# A nanobody against a UPF0033 domain-containing protein

The target was a UPF0033 domain-containing protein from Eubacteriales.

Target sequence: MNRLDCFGDICPIPLLKMQNEIKHLNKGESFQMVVDHSCVIESIKENLKKSTLIYEIDEVLNGVWEITITKV

Starting nanobody, numbered sequentially like the target: EVQLVESGGGLVQPGGSLTLSCAASGSILDDGASAWYRQAPGKKRELVAGISSEGDADYMDSVKGRFTISRDNAKNSVYLQMNSLRAEDTAVYYCAANSDDPGRSTYWGQGTLVTVSS

Here is the predicted structure of the unmutated complex.
Amino acid sequence: MNRLDCFGDICPIPLLKMQNEIKHLNKGESFQMVVDHSCVIESIKENLKKSTLIYEIDEVLNGVWEITITKV
Amino acid sequence: EVQLVESGGGLVQPGGSLTLSCAASGSILDDGASAWYRQAPGKKRELVAGISSEGDADYMDSVKGRFTISRDNAKNSVYLQMNSLRAEDTAVYYCAANSDDPGRSTYWGQGTLVTVSS
């Protein structure tokens, strides 16, 4: 499973990285993003709102989130 | 509080059919994709099928042609129609839905057991 390091990245950079990874993701595969800005969380949710992609978000440290995105 | 509640699991013979239901409180199914996952004993949880907020469905190859995911916005529910069931479909089935709420991740149900055995 690929892991995108987005520490220190602000919008739109993490979103662009996510979109590029989704483009190459195979059915049933997942990738993980690590982000440290909460605005990125909101941007990802909005971007995926009408897709079939499922996301799981865990705050693994205070102010640090892991986001796992799965393609159906 | 938002909740997802699965139902419809049970014991069925190979080749049989079951319909699973996932009832959501509130309007969360309008906010993003929903999916069915399953977890067999001793295995990791796996994706089965997904449906977008607009009704576009997609399936894992292992269930394609046998399972149908659907949604009913008026009933705030997602369904999984399972046909031609096989022993390898035995699992606890979980409903999941993306959250649009700030600070929340995906909503999960408690699971419903499907056993396919002769």
């Amino acid at each position: 499973m690929n892991r995108l390091d987005c520490f220190g990245d602000i919008c739109p950079i993490p979103l662009l990285k996510m979109q590029n990874e989704i483009k190459h993701l195979n059915k049933g595969e997942s990738f993980q993003m690590v982000v440290d800005h909460s605005c990125v969380i909101e941007s990802i949710k909005e971007n995926l709102k009408k897709s079939t992609l499922i996301y799981e978000i865990d705050e693994v440290l205070n102010g640090v989130w892991e986001i796992t995105i799965t393609k159906v | 509080e938002v909740q997802l509640v699965e139902s419809g699991g049970g014991l069925v013979q190979p080749g049989g059919s079951l319909t699973l239901s996932c009832a959501a409180s509130g309007s969360i199914l309008d906010d993003g994709a929903s999916a069915w996952y399953r977890q067999a004993p001793g295995k990791k949880r796996e994706l089965v099928a997904g449906i977008s907020s607009e009704g576009d469905a997609d399936y894992m190859d292992s269930v394609k042609g046998r399972f149908t995911i659907s949604r009913d916005n008026a009933k705030n529910s997602v369904y999984l129609q399972m046909n031609s069931l096989r022993a390898e479909d035995t699992a606890v089935y979980y409903c999941a839905a993306n959250s649009d709420d700030p600070g929340r991740s995906t909503y999960w149900g408690q699971g419903t057991l499907v056993t396919v055995s002769s």

All structures and effects described here were computed predictions, and none was confirmed by experiment.

## CDR2 and CDR3 along target residues 50 to 56

In the first trial, introducing Ser52Asp made the predicted complex weaker. Ser52, in the binder's CDR2, had lain in light contact with the target loop of Lys50, Ser51 and Thr52. The aspartate variant could not be placed reliably on the target, so its contacts were unknown. A carboxylate is costly to remove from water, and this site may have offered too little in return, despite the nearby lysine. Ser52 was kept.

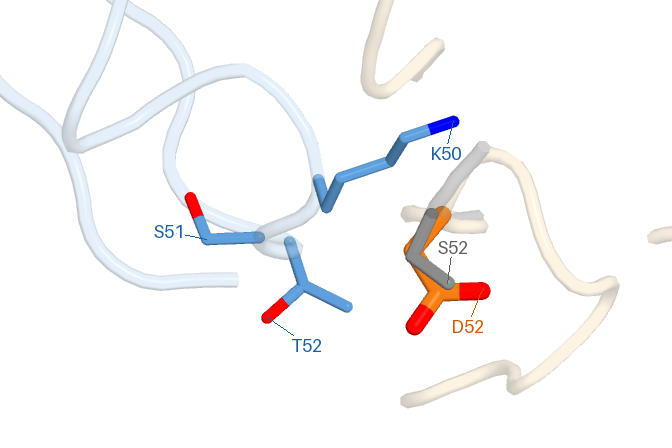
Ser52Asp beside target Lys50, Ser51 and Thr52, with the old side chain in gray, the new one in orange and target residues in blue. Only one of the repeated predictions is pictured each time, with dashes for its possible hydrogen bonds; a bond that most other predictions lack is treated as absent in the text.

Predicted binding after Thr106Leu, the second trial, was much stronger. In CDR3, Thr106 had formed a hydrogen bond to the backbone of target Tyr55, whereas leucine lay against the flanking strand residues, Ile54 and Glu56. Elsewhere, binder Ser52 settled against target Ser51, and binder Asp58 gained a hydrogen bond to target Thr52. Binder Asn98 lost its contact with target Ile54 and its bond to the Leu53 backbone, and binder Ser99 lost its backbone bond to target Tyr55. Covering the strand's nonpolar surface apparently outweighed the lost hydrogen bonds. This variant became the parent sequence, the design on which further changes were made and against which they were judged.

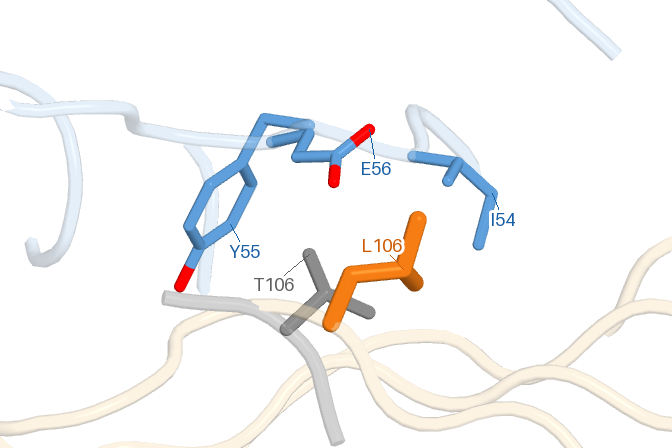
Thr106Leu with target Ile54, Tyr55 and Glu56.

In the third trial, Asp58Glu improved the predicted affinity. Asp58, in CDR2, had hydrogen-bonded to target Thr52 and rested against target Val72. Glutamate gave up the hydrogen bond and lay against both residues. Its extra methylene probably let it cover more of this patch while keeping its charge near water. Glu58 was carried forward.

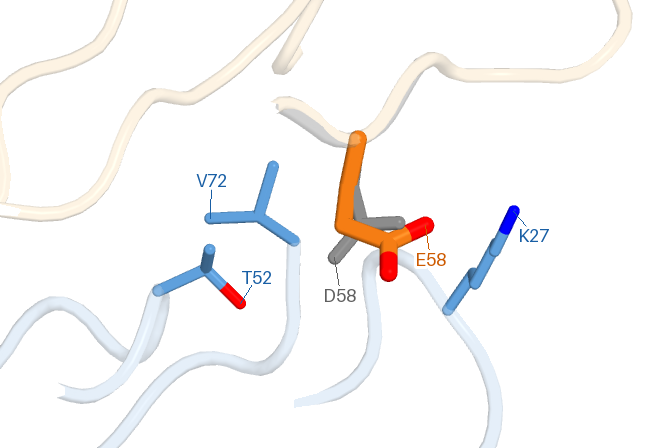
Asp58Glu with target Lys27, Thr52 and Val72.

## The CDR1 edge and the surface facing target Ile54 and Val72

Asp30Glu, the fourth trial, made for an essentially unchanged binder in the prediction. Both aspartate and glutamate at this CDR1 position only grazed target Lys49. The longer acid formed no salt bridge, so the same substitution that had helped at position 58 found nothing to engage here. Asp30 stayed.

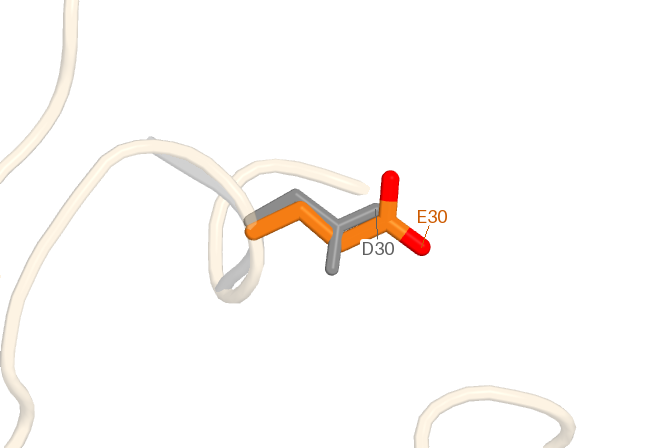
Asp30Glu, with no target residue near enough to be drawn.

According to the structural model, Gly50Tyr in the fifth trial greatly decreased binding. Gly50 of the binder's CDR2 had made only marginal contact with target Val72, and with tyrosine no dependable arrangement of the complex emerged. The space beside a glycine can look like a cavity to fill, but this one was probably too small for an aromatic ring. The change was dropped.

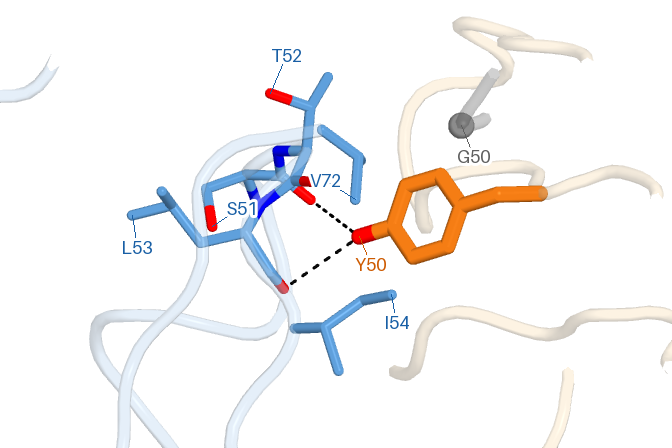
Gly50Tyr with target Ser51, Thr52, Leu53, Ile54 and Val72.

When Asp101Leu/Leu106Val was introduced in the sixth trial, the predicted complex was much weaker. In CDR3, Asp101 had scarcely reached target Lys45, while Leu101 made a backbone hydrogen bond to it. Val106 still met target Ile54 and Glu56, as leucine had. Binder Asn98 and Ser99 recovered the contacts lost in the second trial, but binder Ser52 lost its packing against target Thr52, as did binder Ser105 against target Tyr55.

Valine is short and branched like the original threonine, which may explain both the return of the earlier contacts and a poorer fit to the strand. Neither change was tried alone, however, so the loss could not be assigned to one. Both were discarded.

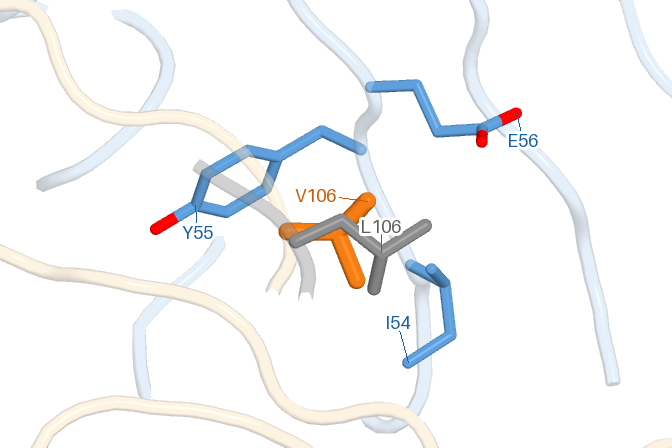
Leu106Val with target Ile54, Tyr55 and Glu56.

Computed binding after Gly50Ser, the seventh trial, was about the same. Where glycine had only brushed target Val72, serine lay against Thr52 and Val72 and hydrogen-bonded to the Thr52 backbone. A small side chain evidently fitted, but the new bond may only have repaid the cost of taking the hydroxyl out of water. The parent sequence kept Gly50.

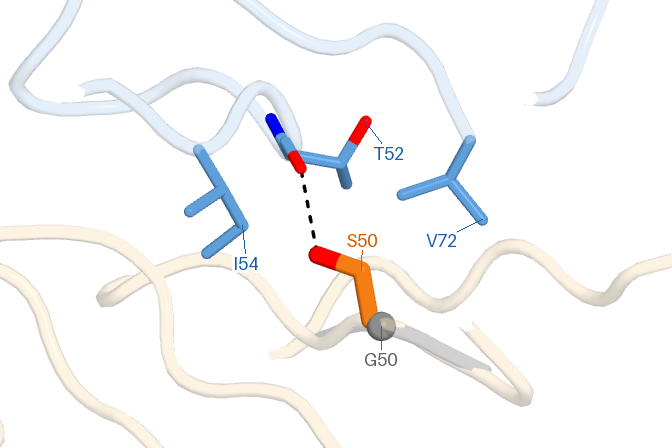
Gly50Ser with target Thr52, Ile54 and Val72.

## The target's lysines and the neighbouring strand

In the eighth trial, predicted affinity after Ser53Ile/Gly103Glu was improved. Ser53, in CDR2, had hydrogen-bonded to the backbone of target Lys49, and isoleucine instead lay against Lys49 and Lys50. Binder position 103, in CDR3, had no persistent target contact as either glycine or glutamate.

Lysine carries its charge on a long hydrocarbon stem that can suit a nonpolar partner, so the contacts pointed to Ile53. Glu103 might still have contributed through loop shape or longer-range attraction to the lysines, and the trial did not separate the two. Both entered the parent sequence.

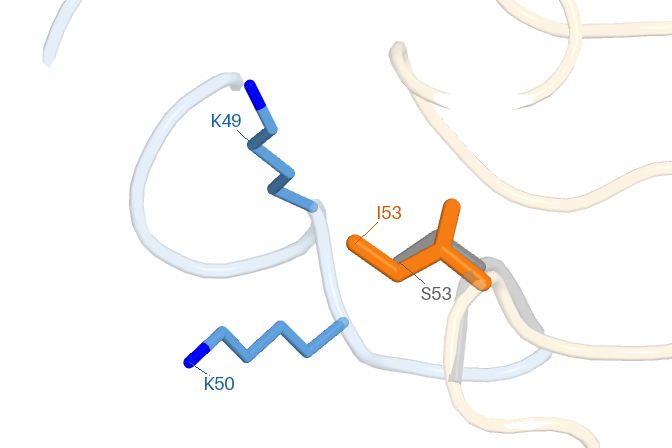
Ser53Ile with target Lys49 and Lys50.

Glu54Tyr/Leu106Trp, the ninth trial, made for a far worse predicted binder. Glu54, in CDR2, had rested against target Lys50 and formed a salt bridge with it, while binder Leu106 had covered target Ile54 and Glu56. The variant had no trustworthy placement. Tryptophan may have been too bulky for the site on the strand, and tyrosine removed a complementary charge, but their shares were unresolved. Neither was retained.

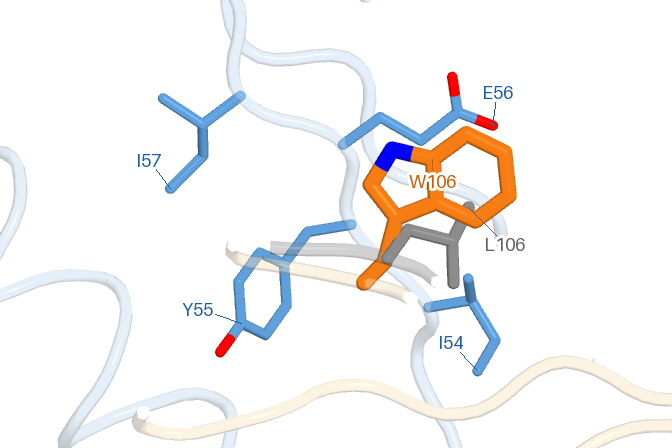
Leu106Trp with target Ile54, Tyr55, Glu56 and Ile57.

In the tenth trial, the model indicated that Glu58Leu sharply decreased binding. In the current parent sequence, Glu58 formed a salt bridge with target Lys27 as well as lying against target Thr52 and Val72. With leucine, the binding geometry became uncertain. Taken with the earlier gain over aspartate, this suggested that the position needed both reach and a charged or polar tip, and that hydrocarbon alone would not serve. Glu58 remained.

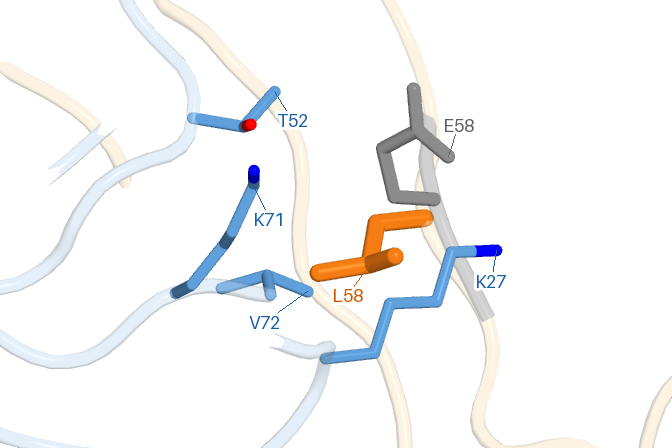
Glu58Leu, with the variant laid onto the earlier design's pose, beside target Lys27, Thr52, Lys71 and Val72.

With Glu54Asp/Asp100Phe introduced in the eleventh trial, the modelled complex was about as tight as before. The shorter acid at binder position 54 lost the salt bridge to target Lys50 and kept only a glancing contact. In CDR3, Asp100 had formed a salt bridge with target Lys49, whereas phenylalanine lay against Lys45 and Lys49. Contact with the lysine stems may have stood in for charge pairing. The pair was not adopted.

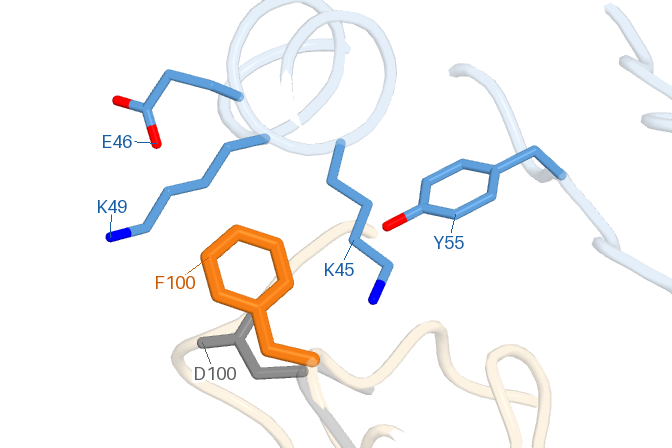
Asp100Phe with target Lys45, Glu46, Lys49 and Tyr55.

Predicted binding after Glu54Asp alone, the twelfth trial, was also about the same. Again the close contact and salt bridge with target Lys50 gave way to a slight touch. That bridge therefore seemed to contribute little, as is common for charge pairs exposed to water. The result also implied that Asp100Phe had been roughly neutral, and it cast more suspicion on Trp106 in the ninth trial, although Tyr54 was never tested alone. Glu54 was kept.

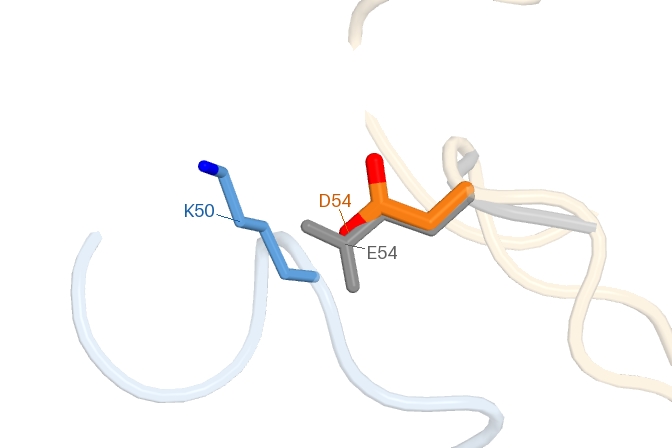
Glu54Asp with target Lys50.

## Small side chains and backbone contacts across the CDRs

In the thirteenth trial, Asp30Gly left the computed affinity essentially unchanged. Glycine, like aspartate, only skimmed target Lys49, although the neighbouring binder residue Asp31 gained a backbone hydrogen bond to that lysine. The side chain at position 30 appeared dispensable, and the added bond brought no evident benefit. The parent sequence stood.

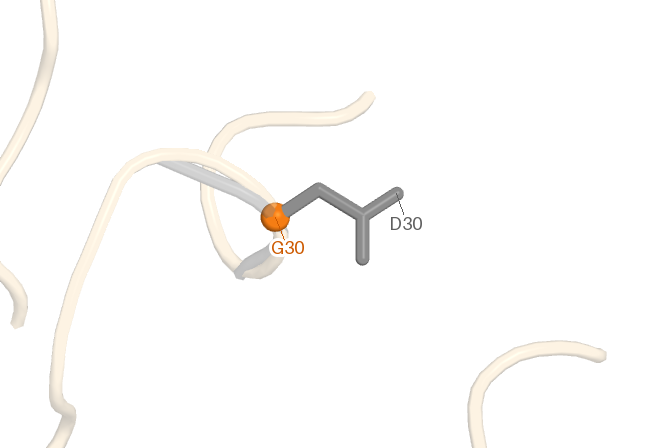
Asp30Gly, with no target residue close enough to be shown.

Gly50Ala, the fourteenth trial, made for a binder predicted to be no better or worse. The new methyl group turned a marginal contact with target Val72 into a closer one. As with serine, there seemed to be room for a small group but little reward for supplying it. Glycine was retained.

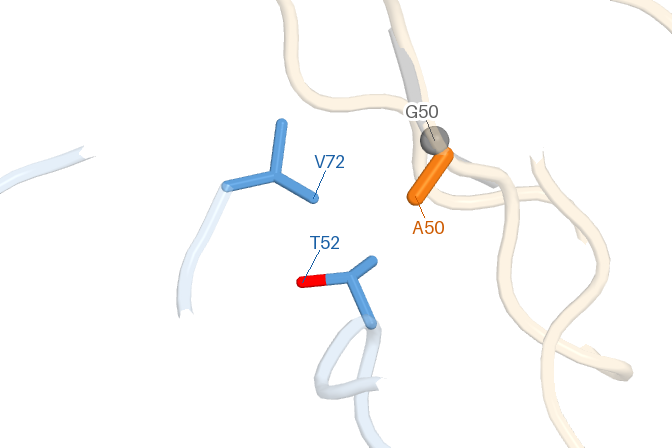
Gly50Ala with target Thr52 and Val72.

According to the model, Asp30Ser/Tyr59Leu in the fifteenth trial left binding largely unaffected. Binder residue 30 stayed at the fringe of target Lys49. In CDR2, Leu59 preserved the backbone hydrogen bond that Tyr59 had made to target Lys27. A bond made through the main chain can survive replacement of the side chain, which probably explained the tolerance. Neither change was carried forward.

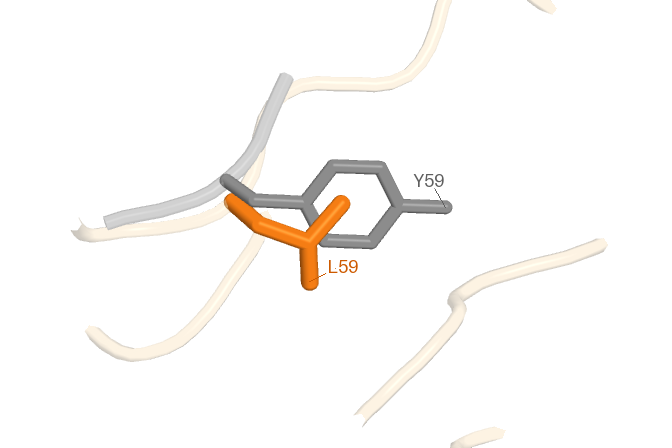
Tyr59Leu, with no target residue near enough to appear.

When Ser34Gly/Ser105Met was introduced in the sixteenth trial, the predicted complex was much weaker. Ser34, in CDR1, had only lightly met target Ile54. Ser105, in CDR3, had fitted against target Tyr55 and Ile57 and hydrogen-bonded to the Ile57 backbone. The variant could not be positioned with confidence. Methionine lacks the hydroxyl and may have crowded the strand, while glycine may have loosened the binder's own structure, so either could have been responsible. Both serines were kept.

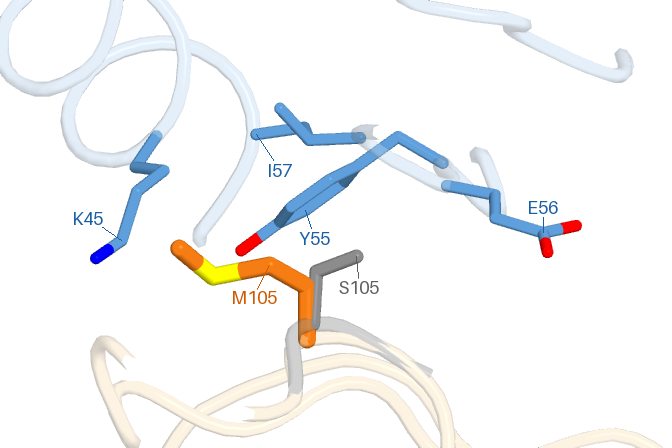
Ser105Met with target Lys45, Tyr55, Glu56 and Ile57.

## The interface as a whole

The best design carried Ser53Ile/Asp58Glu/Gly103Glu/Thr106Leu. It was predicted to bind far better than the starting nanobody, and its interface was modelled with confidence.

Final sequence: EVQLVESGGGLVQPGGSLTLSCAASGSILDDGASAWYRQAPGKKRELVAGISIEGDAEYMDSVKGRFTISRDNAKNSVYLQMNSLRAEDTAVYYCAANSDDPERSLYWGQGTLVTVSS

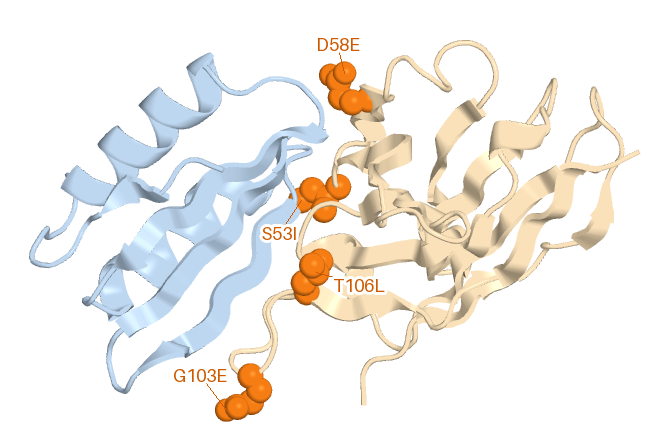
The whole final complex, with the target in pale blue, the binder in pale orange and the side chains that differ from the start as orange spheres.

The predictions favored a binder that covered the target strand at Ile54 and Glu56 with leucine at position 106, and that reached target Thr52, Val72 and Lys27 with glutamate at position 58. They also favored Ile53 against target Lys49 and Lys50, though it was only tested together with Glu103. Small polar residues completed the fit, with binder Asn98 and Ser105 bonding to the strand's backbone and binder Ser52 meeting target Thr52.

Binder positions 30 and 59 tolerated the substitutions tried, position 50 accepted small residues, and the salt bridges from positions 54 and 100 appeared replaceable. The predictions disfavored a large ring at 50, aspartate at 52 and leucine at 58, as well as the paired changes that put valine or tryptophan at 106, or glycine at 34 with methionine at 105. Overall, they favored well-sized side-chain packing over additional hydrogen bonds.